Nanobody variants against a PilT domain protein

The target was a PilT domain protein from Pseudomonadota: MSGKYLVDTHILLWVLNADSRLSDHHRDIFLAGREVIISAVSVAEIAIKKSIGKVTLTGDVVDILRSNGIPILGINELHAARLEHLPLHHRDPFDRLLVAQAQIEGLTLVTADRQFSSYDVALV

The starting binder was a nanobody, numbered here sequentially along its chain: QVQLVESGGALVQPGGSLRLSCAASGFDVRGSGIRWYRQAPGKEREWVAYIFISDILKSYEDSVKGRFTISRDDARNTVYLQMNSLKPEDTAVYYCAKKVVKSGLDTADSWGQGTQVTVSS

All structures and effects on binding were predicted by computer rather than measured.

The first variant carried F52L in the binder's CDR2, where phenylalanine lay against target V15, L16, F30, L31 and N68. It was predicted to bind on par with the running best, the starting design. Leucine reached only target L31 and N68, which suggested that the ring's wider coverage was dispensable in this setting.

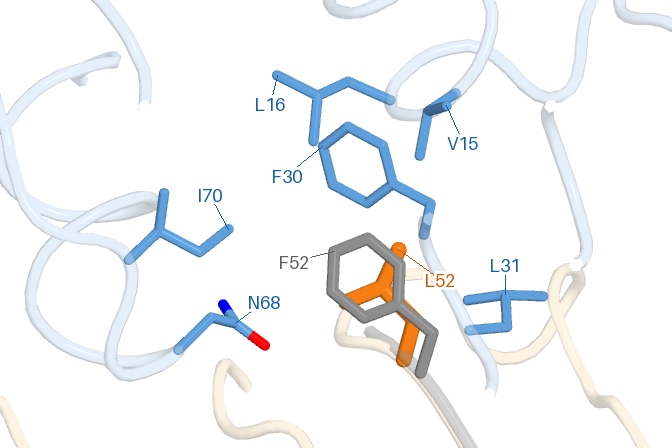
F52L beside target V15, L16, F30, L31 and N68, with the old side chain gray, the new one orange and target residues blue. Only one of the repeated predictions is pictured each time, with dashes for its possible hydrogen bonds; only those that persist from model to model count as bonds in the text.

F52I/I56L replaced the same phenylalanine along with an isoleucine that grazed target A18. Affinity was estimated to be close to that of the running best. Binder I52 met target L31 and N68, just as leucine had, and L56 stayed at the margin. Side-chain branching seemed to matter little at either position.

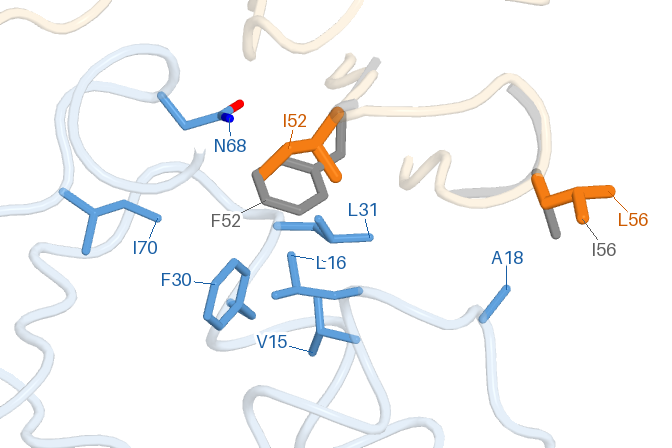
F52I/I56L near target V15, L16, A18, F30, L31 and N68.

S59A/L105F changed a CDR2 serine resting on target L31 and a CDR3 leucine covering target I37, P71 and L73. Of the two designs, the running best was by far the better predicted binder. The variant could not be placed reliably on the target. A rigid ring may have fitted the leucine's patch poorly, but losing the serine hydroxyl could also have contributed.

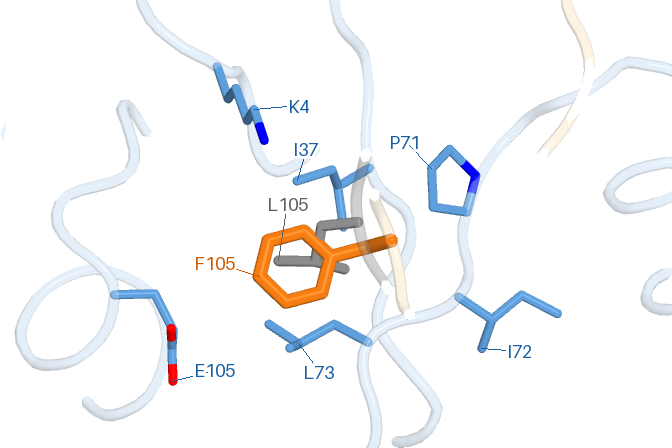
L105F near target I37, P71 and L73.

I56A shortened the binder isoleucine that skimmed target A18. Predicted binding held steady against the running best. Alanine made the same glancing contact, so the larger side chain had probably buried little useful surface.

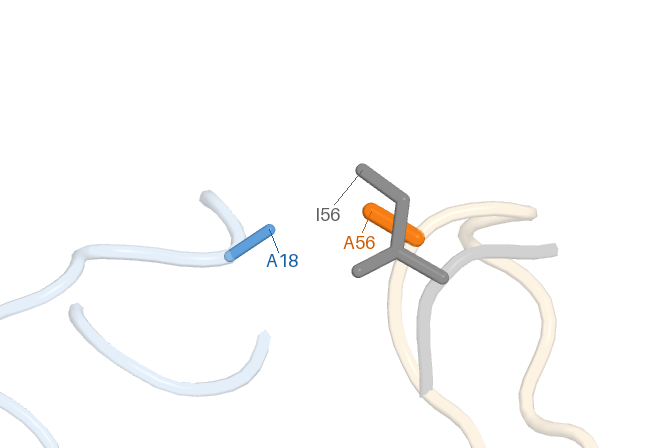
I56A beside target A18.

G33S/G104M gave side chains to two binder glycines: G33 in CDR1, whose backbone hydrogen-bonded to target N68, and G104, which brushed target P71. The variant was expected to bind more weakly than the running best. No dependable model of the complex emerged. Glycine permits close approaches and unusual backbone angles, and either replacement might have interfered with these.

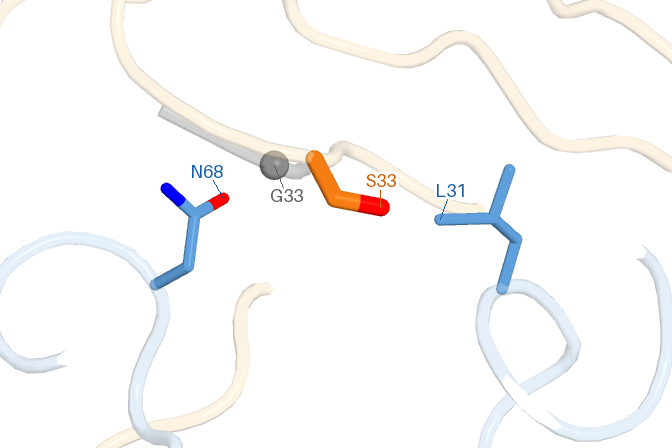
G33S in the binder near target L31 and N68.

F52L/D106K removed the ring from the patch around target F30 and reversed the charge of an aspartate that formed a salt bridge with target K4. Estimated affinity was similar to that of the running best. Binder L52 touched target F30, L31 and N68, while K106 found no lasting partner. The salt bridge appeared dispensable, as ion pairs exposed to water often are.

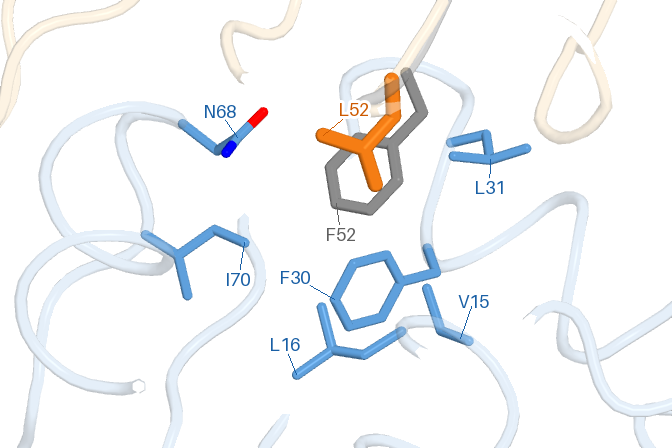
F52L among target V15, L16, F30, L31, N68 and I70.

V101S/L105I altered a CDR3 valine lying on target G69 and P71 and the leucine on target I37, P71 and L73. Between this variant and the running best, the prediction heavily favored the running best. The variant's position on the target was uncertain. A polar serine may have been a poor partner for the target's proline, or isoleucine's branching may have spoiled the fit.

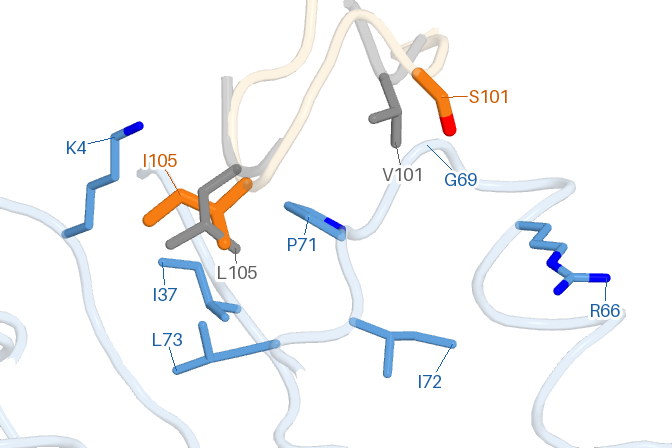
V101S/L105I near target I37, G69, P71 and L73.

S32G/G33D changed the binder serine that hydrogen-bonded to the backbone of target S67 and the glycine bonded to target N68. Computed binding deteriorated relative to the running best, and no trustworthy bound arrangement was found. Both variants that replaced binder G33 had lost ground, consistent with a need for glycine there, although neither tested that replacement alone.

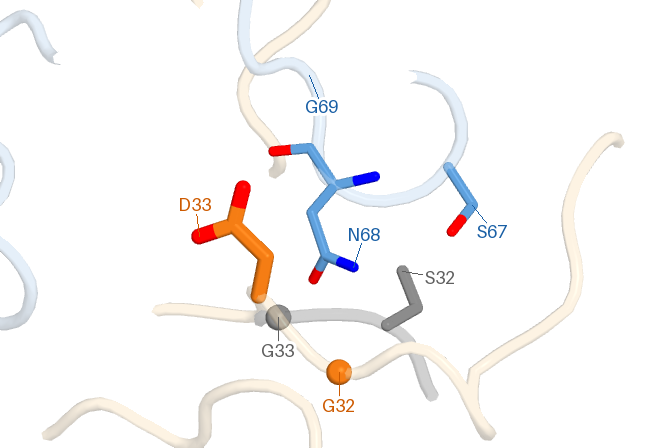
S32G/G33D in the binder beside target S67, N68 and G69.

Y50W enlarged a CDR2 aromatic residue that leaned on target L31. The variant was predicted to bind about as well as the running best, still the starting design. Tryptophan reached target F30 as well as L31, and binder R35 gained a hydrogen bond to the backbone of target L31. These added contacts brought no evident benefit.

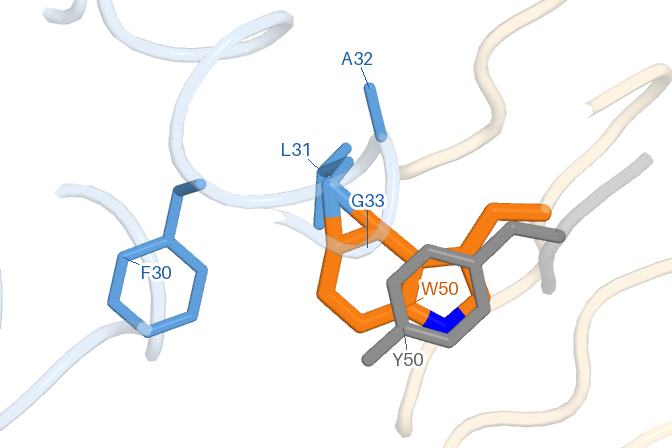
Y50W beside target F30, L31, A32 and G33.

R30S/L57M replaced a CDR1 arginine with no persistent target contact and a CDR2 leucine touching target V15 and R27. Affinity was estimated to be higher than that of the running best, and the variant took its place. Binder M57 kept the leucine's partners and added target L31, while binder S30 stayed free and W47 left target A32. Flexible methionine may have followed the surface more closely, although removing the arginine's charge could also have helped.

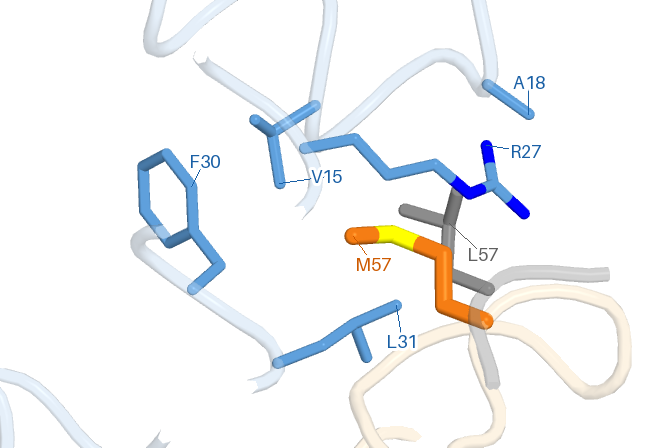
L57M near target V15, A18, R27, F30 and L31.

On this new background, F52L/M57F changed the phenylalanine, now on target V15, F30 and N68, and the methionine on target V15, R27 and L31. Of the two designs, the running best was the better predicted binder. Binder L52 retained only target V15, F57 met target A18 and R27, and S59 lost a hydrogen bond to the backbone of target L31. New contacts from binder R35, W47 and I53 apparently did not compensate for the disturbed packing.

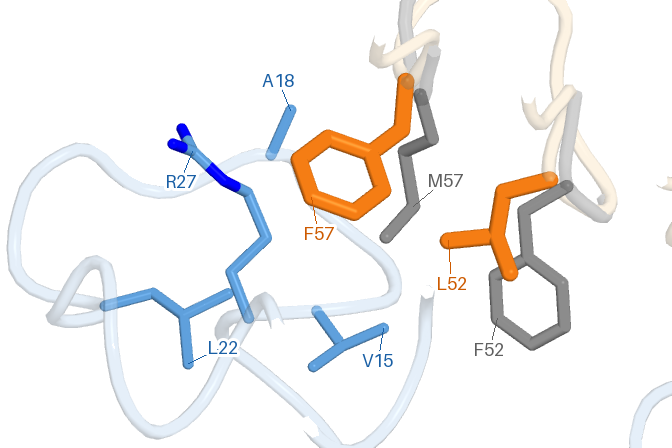
F52L/M57F near target V15, A18, L22 and R27, with the old binder superimposed on the new pose.

F52L was then made alone, taking the ring away from target V15, F30 and N68. Predicted binding declined against the running best. Leucine kept only target N68. Binder I53 lost its packing against that residue and S59 its hydrogen bond to target L31, although M57 gained target A18. Since this replacement had been neutral at the start, its cost seemed to depend on the surrounding sequence.

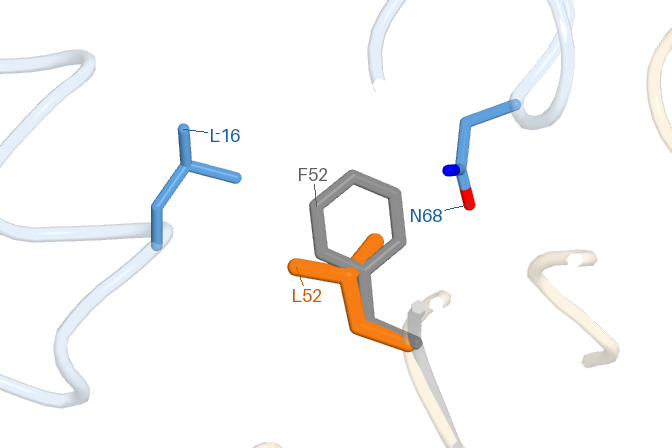
F52L near target L16 and N68, with the old binder overlaid on the new pose.

D109T removed a negative charge from a CDR3 position that had no stable contact with the target. The variant was expected to bind more strongly than the running best, and was carried forward. Threonine also stayed clear of the target, but binder M57 gained target L22, V100 met target S67, and V101 formed a main-chain hydrogen bond with target R66. Binder L105 lost target I37 and L73. The benefit was presumably indirect, through loop shape or overall charge.

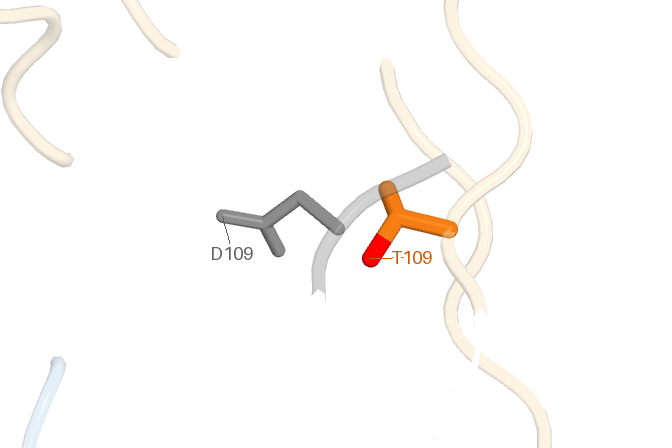
D109T, with no target residue near enough to be drawn.

F52L was next applied to the design containing T109, where the ring spanned target V15, L16, F30, L31, N68 and I70. Estimated affinity was lower than that of the running best. Leucine covered only target F30, L31 and N68, while binder L105 exchanged target M1 for L73. In this setting the smaller side chain probably left useful hydrophobic surface uncovered.

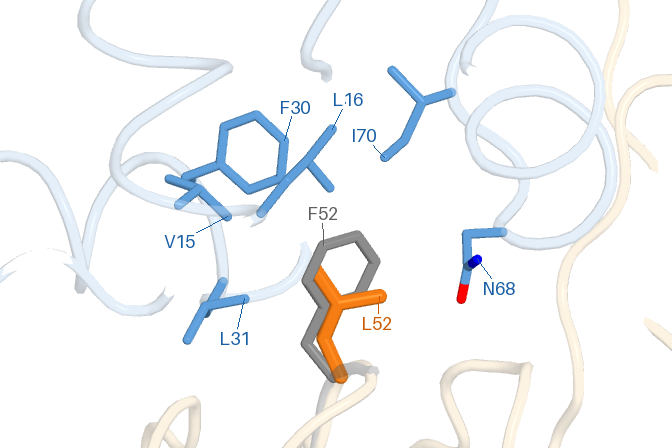
F52L facing target V15, L16, F30, L31, N68 and I70.

Y50G/F52L combined the same replacement with removal of the tyrosine side chain that rested on target L31. Of the two designs, the variant was the better predicted binder, and it became the running best. Binder L52 again touched target F30, L31 and N68, and G50 hardly reached target L31. Binder R35 now lay against target L31 and hydrogen-bonded to the backbone of target F30 and L31, while some CDR3 contacts with target R66, S67 and G69 were lost.

Because F52L alone had been unfavorable on this background, Y50G accounted for the reversal, at least alongside leucine. Removing the ring plausibly let binder R35 settle against the target. Space was probably only part of the explanation, since that arginine had also gained a hydrogen bond with bulky W50, without an improvement.

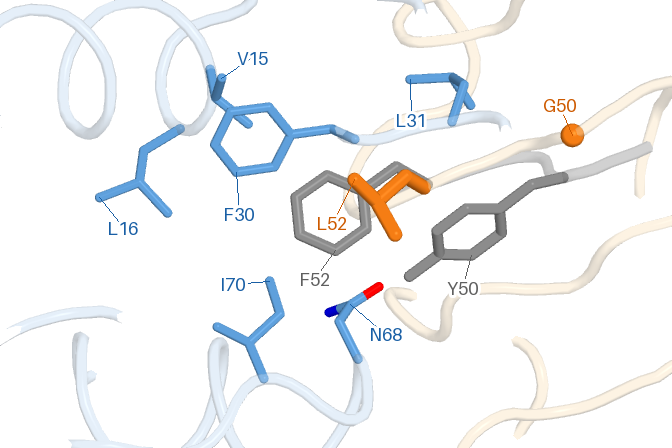
Y50G/F52L near target V15, L16, F30, L31 and N68.

I53Y/S59Y put two tyrosines into CDR2. Binder I53 had touched target L16 and I64 and bonded through its backbone to target N68, while S59 had touched target R27 and L31 and hydrogen-bonded to target D28. The variant was predicted to bind far more weakly than the running best. Binder Y53 kept only target I64. Y59 spread onto target V15 and A18 and bonded to the V15 backbone instead of D28. Binder G31 and W47 lost hydrogen bonds as G33 and Y37 gained others, suggesting that the added bulk had shifted the binder into a poorer fit.

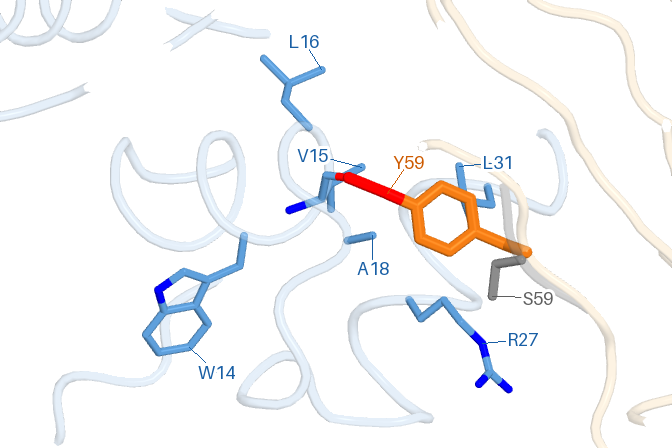
S59Y near target V15, A18, R27 and L31, with the old binder superimposed on the new pose.

S32N/L105V changed a binder serine at the fringe of target S67 and N68 and the leucine on target I37, P71 and L73. Affinity was estimated to be close to that of the running best, which was retained. Binder N32 settled against target S67 and V105 kept the leucine's partners, though I53 lost target L16. A smaller aliphatic residue thus seemed adequate at position 105, and branching near the backbone looked a less likely explanation for the V101S/L105I result.

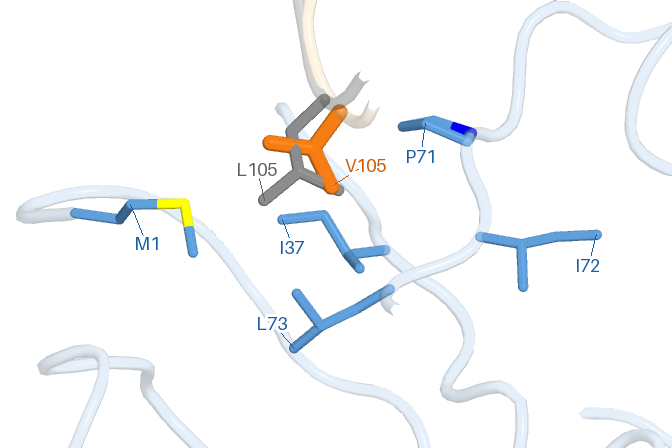
L105V beside target I37, P71 and L73.

G31D/K58E introduced acids in place of a binder glycine whose backbone bonded to target N68 and a lysine that only skirted target R27 and L31. Of the two designs, the running best was much the stronger predicted binder. The backbone of binder D31 bonded to target S67 and N68, S32 gained a bond to target S67, and E58 remained peripheral. Binder I53, however, lost target I64 and its hydrogen bond to target N68. That disturbance, or the added negative charge, may have outweighed the gains.

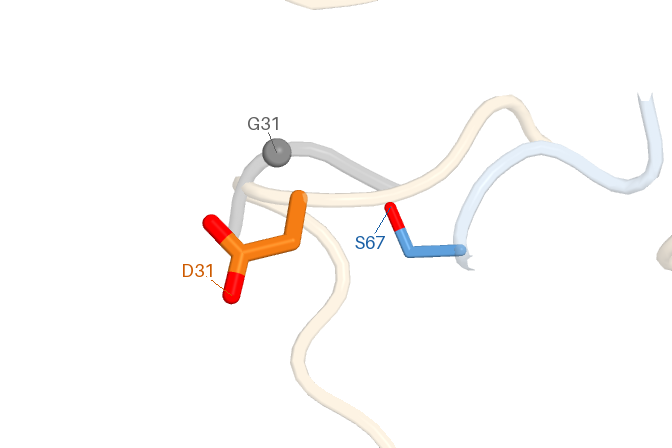
G31D in the binder beside target S67.

The best design overall carried R30S/Y50G/F52L/L57M/D109T and was predicted to bind far better than the starting nanobody: QVQLVESGGALVQPGGSLRLSCAASGFDVSGSGIRWYRQAPGKEREWVAGILISDIMKSYEDSVKGRFTISRDDARNTVYLQMNSLKPEDTAVYYCAKKVVKSGLDTATSWGQGTQVTVSS

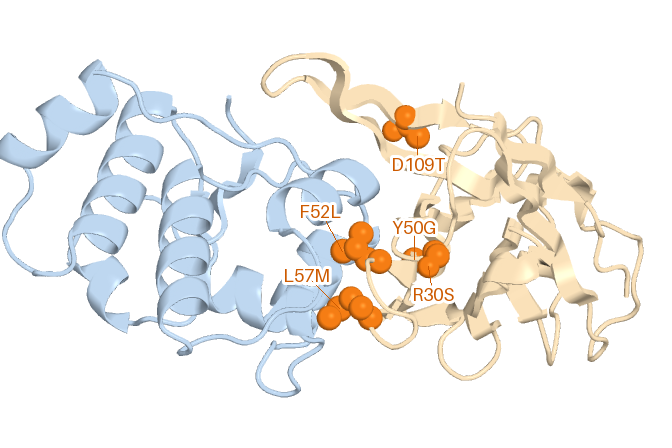
The final complex, with the target pale blue, the binder pale orange and side chains that differ from the start as orange spheres.

The predictions favored a binder that covered the target's hydrophobic patches and made hydrogen bonds beside them. Around target V15, L16, F30 and L31, this meant nonpolar side chains at binder positions 52 and 53, flexible methionine at 57 and small, polar serine at 59. Leucine at 52 did best with glycine at 50, in an arrangement where binder R35 and W47 bonded to the target backbone. Around target P71, the favored residues were valine at binder position 101 and leucine or valine at 105. The backbones of binder G31, G33 and I53 engaged target N68, while K98 and K99 bonded to the target's main chain. Away from the contact surface, threonine was preferred to aspartate at binder position 109.

The predictions were largely indifferent to the side chains tried at binder position 56 and to the salt bridge with target K4. They disfavored variants that replaced the binder's glycines at 31 or 33, put aromatic rings at 53, 57, 59 or 105, or made 101 polar, although each of these cautions came from paired replacements.